The target is odorant binding protein 3 from Tribolium.

Target sequence: MWSFVTLLFSFLVLASAQKKGKYWTTISECLTEHSMGVEDMKKFDLPAEKMSEEMLCFNKCFYDKLLITDENGEINTDNLMSIPLVNAIDASKHDDLVTCLKKVGKIEECDGVKKIEQCFVEFI

Starting nanobody, numbered sequentially: QVQLQESGGGLVQAGGSLRLSCAASGTIDGPYIEGWYRQAPGKQREWVAGINSEGETAYADFVKGRFTISRDNAKNTVFLQMNSLKPEDTAVYYCNRRYFLFLSAFSPWGKGTQVTVSS

Computed backbone of the complex, before any changes:
Amino acid sequence: MWSFVTLLFSFLVLASAQKKGKYWTTISECLTEHSMGVEDMKKFDLPAEKMSEEMLCFNKCFYDKLLITDENGEINTDNLMSIPLVNAIDASKHDDLVTCLKKVGKIEECDGVKKIEQCFVEFI
Amino acid sequence: QVQLQESGGGLVQAGGSLRLSCAASGTIDGPYIEGWYRQAPGKQREWVAGINSEGETAYADFVKGRFTISRDNAKNTVFLQMNSLKPEDTAVYYCNRRYFLFLSAFSPWGKGTQVTVSS
Repeated sequence: MWSFVTLLFSFLVLASAQKKGKYWTTISECLTEHSMGVEDMKKFDLPAEKMSEEMLCFNKCFYDKLLITDENGEINTDNLMSIPLVNAIDASKHDDLVTCLKKVGKIEECDGVKKIEQCFVEFI
Repeated sequence: QVQLQESGGGLVQAGGSLRLSCAASGTIDGPYIEGWYRQAPGKQREWVAGINSEGETAYADFVKGRFTISRDNAKNTVFLQMNSLKPEDTAVYYCNRRYFLFLSAFSPWGKGTQVTVSS
């Protein structure tokens, strides 16, 4: 009895995990690294100027793990189309986007991610 | 880009139910959270419920047990099932989709849908 229930529960958990989106591992890792739970994600509904350093560092965690920034904090533009959110920008503007991102330079502090966001906002 | 349209509001008696819909047009590749918010006259907009791109949900304490957020990915639509409605639930309800990589840039607000709960 319990063996069948345990096996069924394990299968349902595995099936649910297979439906997760491509960003789930990154989200979970960044939440864990910043001692945040799922309920803390509601805090991202604040205007950018009111976000805490912790929230900005969470965003930087995304950039780092998605390889938008390398381990030295420099923005990787070699494969622009693999960067999330690029599909929101008209292809005719992609060269200008790359130019903007290269001007950002090295991201050393968490609030530096605002400079990356400014590039994307300019070309939408 | 992504545009959101709320619907399903109306006038209902206390204890009744309504189901709100939030249809999104367009998509952006990136992780996001969708949420329902509400604003009563003279009050600030407050968060009601959220669902992330992985389907995990969270609720404000004042609606827990009464409201259920869900998403139909095929229709790019988020729902808010509201049961056991109270007069204090009267407000304009808004949906919003916030992408984690942008602090605010891709998160427009819609016009909202009025929910009025009579005693």

All structures and outcomes here come from computation, not from measured binding.

Binder Glu56 touches target Val38, while binder Phe100 meets target Phe44 and makes a backbone hydrogen bond to Asn59. Which way, if any, would Glu56→Ala + Phe100→Leu move binding?

Prediction: Neither way, so the starting nanobody remains the working design. Ala56 only grazes Val38, and Leu100 loses the hydrogen bond but keeps Phe44, which may suffice in this pose.

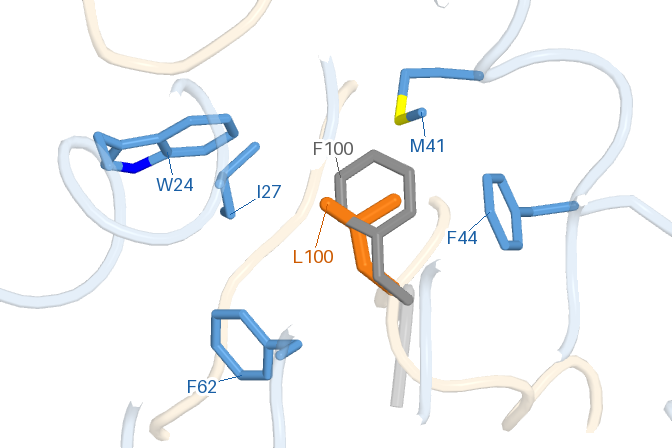
Phe100→Leu near target Ile27, Phe44 and Phe62, with the old side chain gray, the new orange and the target blue. Here and below, any dashes link polar atoms that lie close in one sampled model; a bond that most other predictions lack is treated as absent in the text.

Next to Phe100, binder Leu101 lies against target Phe62, Tyr63 and Pro84. Would Phe100→His + Leu101→Lys make the nanobody bind any differently?

Prediction: Yes, more weakly. No reliable pose emerges, but putting polar groups against greasy surfaces is a plausible cost.

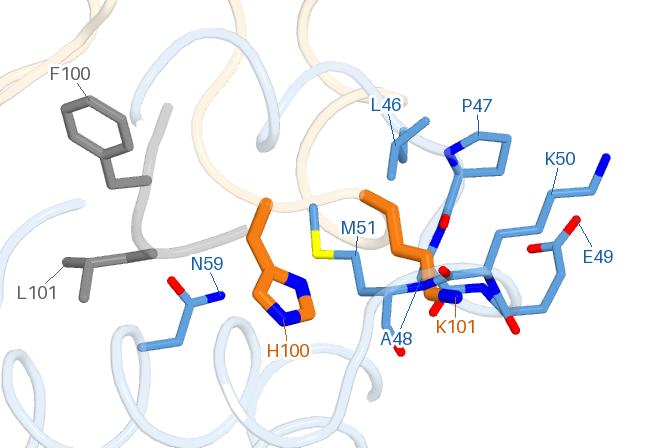
Phe100→His + Leu101→Lys laid onto the earlier pose, with target Ala48, Met51 and Asn59.

Binder Phe106 contacts target Ala88 and Ile124. Which binds more tightly, the Phe106→Ile variant or the working design?

Prediction: They look equivalent, and Phe106 stays. Isoleucine retains only Ile124, suggesting that a ring is dispensable here.

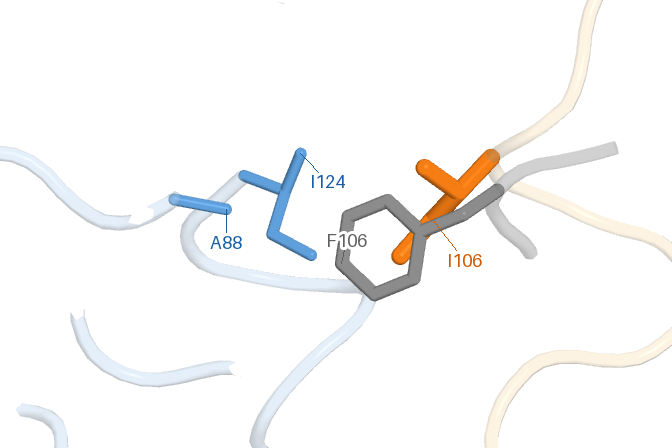
Phe106→Ile with target Ala88 and Ile124.

Binder Arg98 forms a salt bridge with target Asp45 and a hydrogen bond to the Phe44 backbone. Does Arg98→Asn give better affinity?

Prediction: Yes, and this becomes the working design. Asparagine keeps the hydrogen bond without the salt bridge. The pose shifts: binder Asp29 loses polar contacts, while binder Ile28, Pro31 and Ile33 gain target Pro84, Trp24 and Val38, respectively. That added packing may explain the gain.

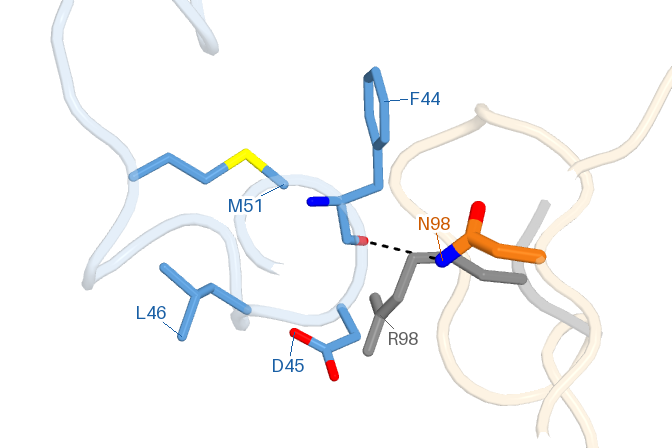
Arg98→Asn with target Phe44 and Asp45.

Binder Gly30 grazes target Tyr23 and Trp24. Binder Ile33 meets target Val38 and Met41, binder Ala58 meets Val38 and Glu39, and binder Tyr99 meets Leu85. Is it true that Gly30→Asp + Ile33→Leu + Ala58→Asp + Tyr99→Trp leaves binding unaffected?

Prediction: No, it drops sharply, with no trustworthy pose. Asp58 might repel target Glu39, though any of these mutations could be responsible.

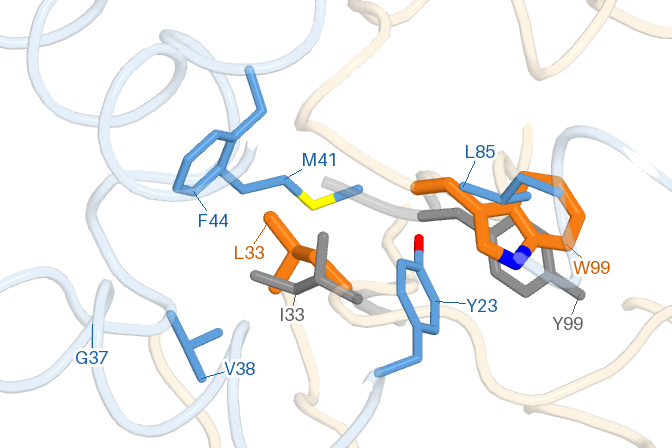
Ile33→Leu + Tyr99→Trp laid onto the earlier pose, with target Val38, Met41 and Leu85.

Binder Ser53 rests on target Trp24, and binder Leu101 now touches target Tyr23, Phe62 and Leu85. In what direction would Ser53→Arg + Leu101→Pro move binding?

Prediction: Steeply downward. The pose is uncertain, leaving the cause open. Arginine could crowd Trp24, or proline could strain this version of the CDR3 loop.

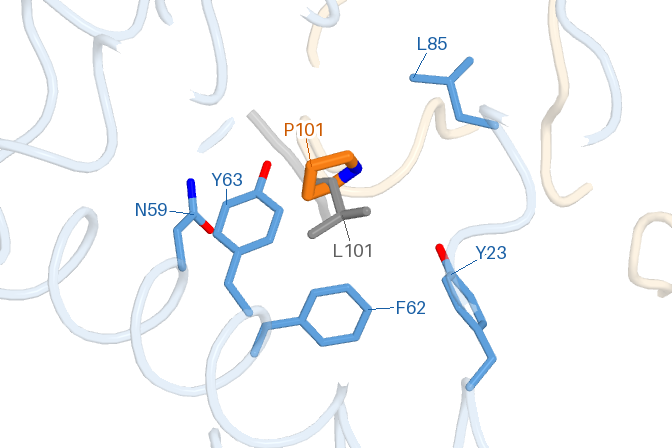
Leu101→Pro with target Tyr23, Phe62 and Leu85.

Binder Gly30 offers target Tyr23 and Trp24 no side chain, and binder Asn98 bonds to the target's Phe44 backbone. Would Gly30→Phe + Asn98→Arg change binding?

Prediction: Yes, it strengthens, and both mutations carry forward. In a shifted pose, Phe30 nestles among target Tyr23, Phe62, Ile83 and Leu85, while Arg98 touches Asp45. Covering that hydrophobic patch probably helps, although the ring is not tested alone.

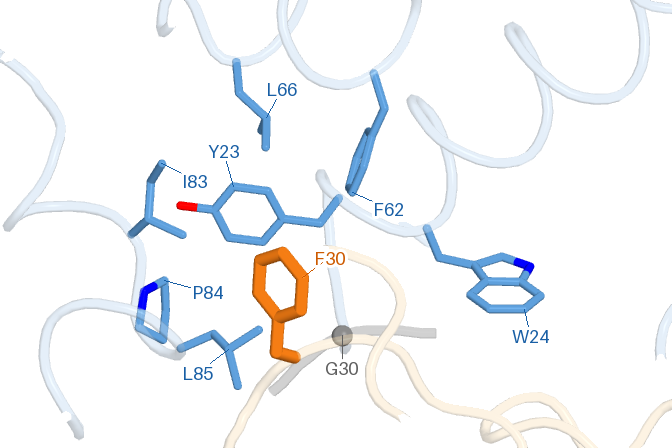
Gly30→Phe with target Tyr23, Phe62, Ile83 and Leu85.

Binder Ile33 now contacts target Met41 and Phe44, while binder Thr57 skims target Val38 and Met41. Which binds more tightly, Ile33→Lys + Thr57→Leu or the working design?

Prediction: The working design. Lys33 hydrogen-bonds to the Phe44 backbone but leaves Met41, and Leu57 finds no stable partner. The new bond apparently cannot repay the packing lost as the pose moves.

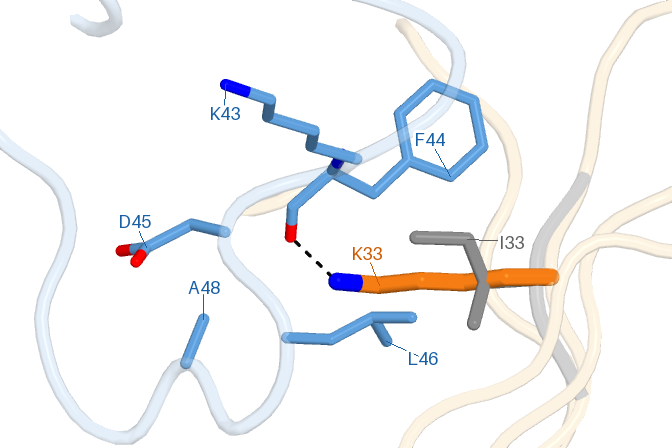
Ile33→Lys near target Phe44 and Asp45, with the old binder laid onto the new pose.

Binder Asp29 brushes target Pro84, and binder Glu54 leans on target Trp24. Does Asp29→Asn + Glu54→Asp improve affinity?

Prediction: No, affinity is much poorer. The variant has no dependable pose, and the old contacts do not explain why such mild changes cost so much.

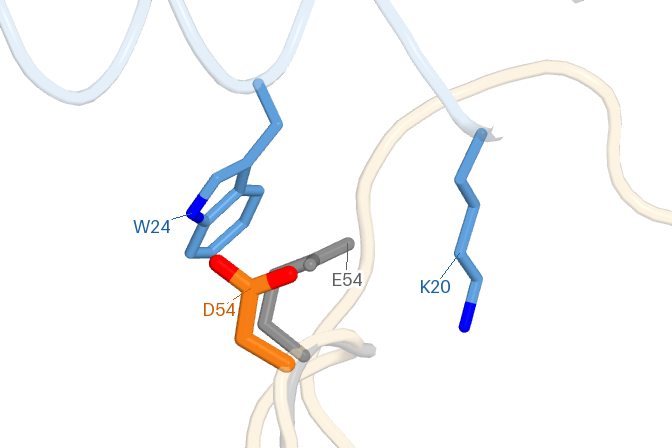
Glu54→Asp laid onto the earlier pose, with target Lys20 and Trp24.

Binder Arg98 touches target Asp45, and binder Phe100 sits among target Trp24, Ile27, Phe44 and Phe58. Would binding be unaffected by Arg98→Gly + Phe100→Ile?

Prediction: No, it falls heavily, and the placement becomes unreliable. Isoleucine may underfill this aromatic pocket, and glycine may loosen the loop.

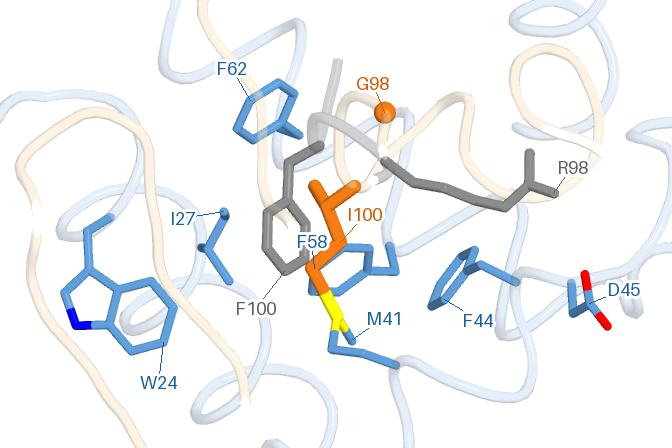
Arg98→Gly + Phe100→Ile with target Trp24, Phe44, Asp45 and Phe58.

Binder Ile33 touches target Met41 and Phe44, and binder Asn52 touches target Trp24 and Met41. Where would Ile33→Val + Asn52→Leu take binding?

Prediction: Upward, giving a new working design. Val33 keeps Met41, and Leu52 spans target Trp24 and Val38. Leucine likely suits this nonpolar surface better than an amide, though valine may contribute too.

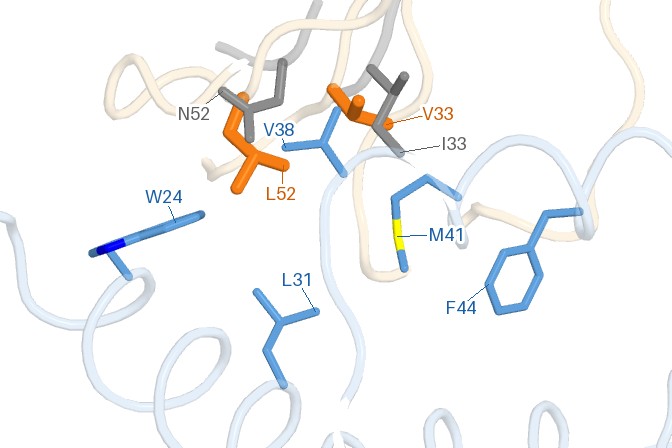
Ile33→Val + Asn52→Leu with target Trp24, Val38 and Met41.

Binder Ile51 grazes target Val38, while binder Leu101 is surrounded by target Phe62, Tyr63, Ile68, Leu85 and Phe120. Would Ile51→Val + Leu101→Arg bind any differently?

Prediction: Yes, far more weakly. Val51 makes no lasting contact. As the pose shifts, Arg101 gains a hydrogen bond to target Asn59 and a salt bridge with Glu117, but abandons most of leucine's hydrophobic partners, probably a poor trade.

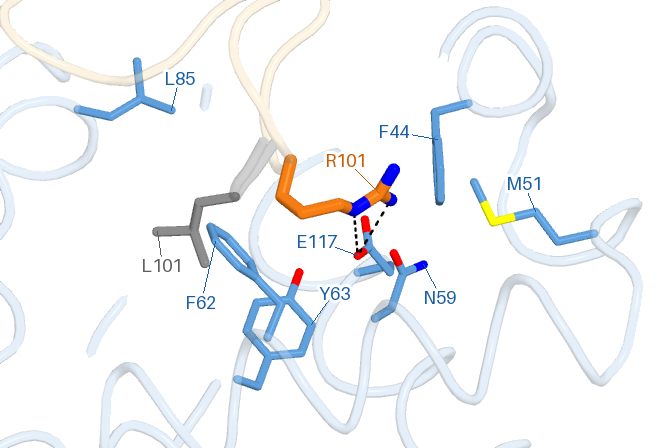
Leu101→Arg with target Asn59, Phe62 and Glu117.

Binder Ala58 meets target Val38 and Glu39, and binder Phe100 meets Trp24, Ile27, Met41 and Phe58. Binder Leu101 occupies its hydrophobic cluster, while Phe106 has no steady partner. Which binds more tightly, Ala58→Gly + Phe100→Trp + Leu101→Pro + Phe106→Leu or the working design?

Prediction: The variant, which takes over as the working design. In an altered pose, Trp100 contacts target Ile27, Met41, Phe44, Phe58 and Phe62 and hydrogen-bonds to Asn59. Pro101 keeps Phe62 and Tyr63, while Gly58 and Leu106 touch little or nothing. The larger ring plausibly fills the pocket better, but the credit belongs to the set. Proline's earlier loss evidently depended on context.

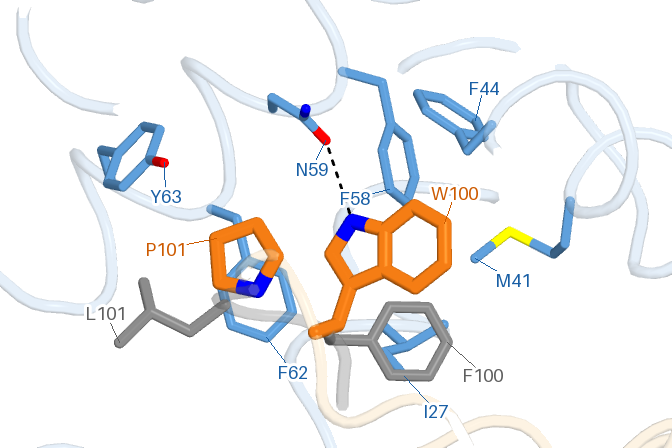
Phe100→Trp + Leu101→Pro with target Phe44, Phe58, Asn59, Phe62 and Tyr63.

Binder Ile51 skims target Val38, and binder Glu54 touches Thr25 and hydrogen-bonds to Ser28. Binder Tyr99 covers target Leu85, and Trp100 fills its pocket. Does Ile51→Leu + Glu54→Asp + Tyr99→His + Trp100→Leu raise affinity?

Prediction: No, it lowers affinity greatly. Leu51 and His99 keep the old contacts, and Asp54 forms a salt bridge with target Lys20, but Leu100 retains only Ile27. Leucine was tolerated in the starting design, yet in this pose it probably leaves too much empty space.

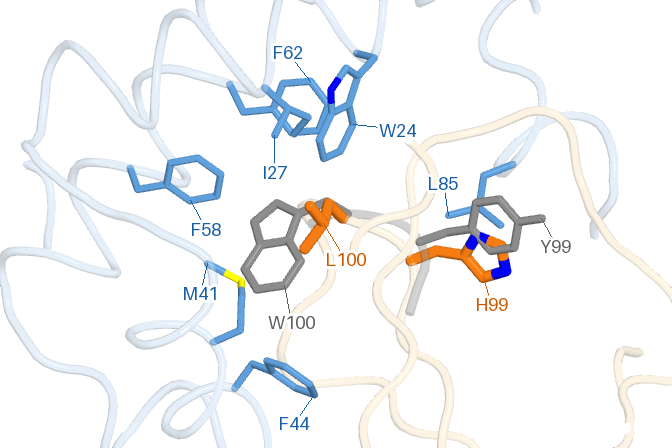
Tyr99→His + Trp100→Leu with target Ile27, Phe44, Phe58 and Leu85.

Binder Phe30 now reaches target Tyr23, Phe62, Leu66, Ile83, Pro84 and Leu85, and binder Ser53 touches target Trp24. Is it true that Phe30→Val + Ser53→Thr makes no difference?

Prediction: No, binding drops a long way. Thr53 adds a hydrogen bond to the Trp24 backbone, but Val30 holds only Pro84 and Leu85. Valine seems too short to span the patch.

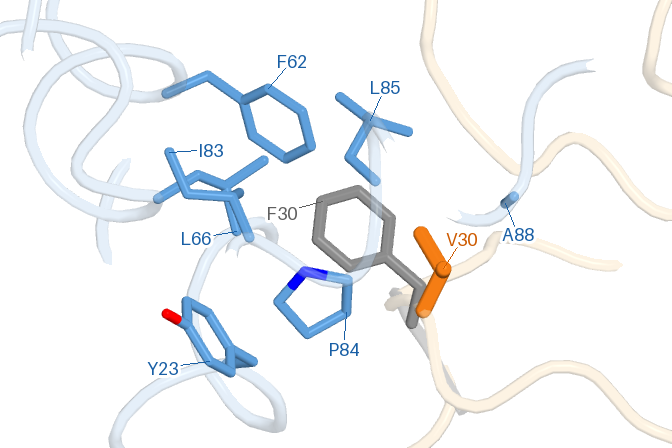
Phe30→Val with target Tyr23, Phe62, Pro84 and Leu85.

Alongside Phe30, binder Ile28 contacts target Pro84 and Leu85. Binder Gly58 brushes target Val38 and Glu39, and binder Pro101 meets Phe62 and Tyr63. Which way would Ile28→Leu + Phe30→Thr + Gly58→Asp + Pro101→Lys move binding?

Prediction: Sharply down, with no credible pose. Losing the ring, placing an acid near target Glu39 and setting a charge against aromatics could each contribute.

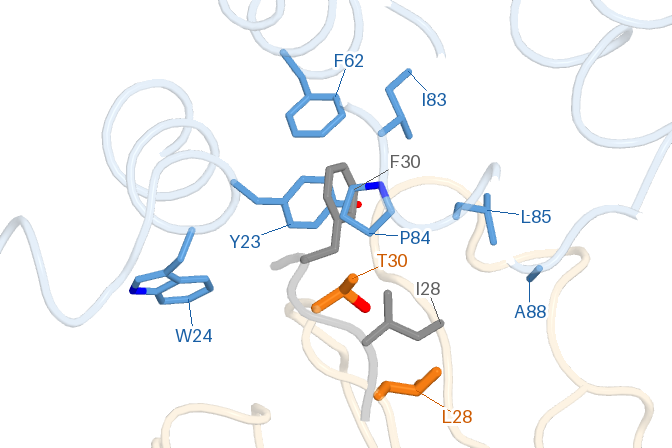
Ile28→Leu + Phe30→Thr with target Tyr23, Phe62, Pro84 and Leu85.

The best design overall therefore carries Gly30→Phe + Ile33→Val + Asn52→Leu + Ala58→Gly + Phe100→Trp + Leu101→Pro + Phe106→Leu. Its interface is modelled with confidence, and it is predicted to bind far better than the start.

Final sequence: QVQLQESGGGLVQAGGSLRLSCAASGTIDFPYVEGWYRQAPGKQREWVAGILSEGETGYADFVKGRFTISRDNAKNTVFLQMNSLKPEDTAVYYCNRRYWPFLSALSPWGKGTQVTVSS

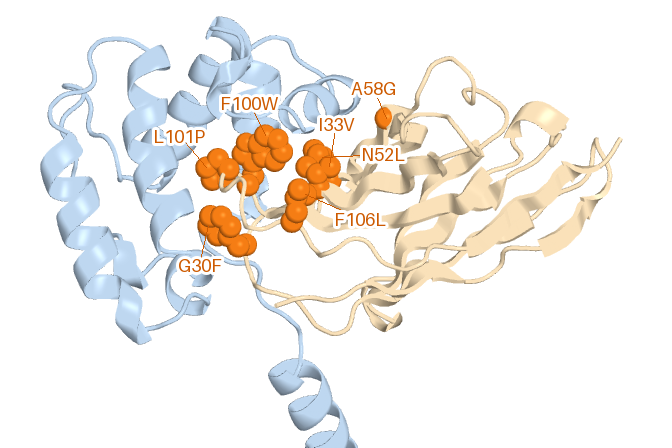
The final complex, with the target pale blue, the binder pale orange and side chains that differ from the start as orange spheres.

What does this target want? The predictions favor large aromatics at binder positions 30 and 100: phenylalanine on the target patch around Tyr23, Ile83 and Leu85, and tryptophan among Phe44, Phe58 and Phe62. They favor nonpolar support from binder 101 against target Phe62 and Tyr63, from 33 against Met41, and from 52 against Val38. Hydrogen bonds from binder Tyr37, Glu54 and Arg98 to target Asp45, Ser28 and the Phe44 backbone complete the modelled fit, while position 106 seems to matter little.

The predictions argue against shrinking either aromatic anchor. Variants with a positive charge at 33 or 101, or aspartate at 54 or 58, also fare poorly, though these always come with other mutations. On this surface, a new salt bridge or hydrogen bond is not expected to make up for lost hydrophobic packing.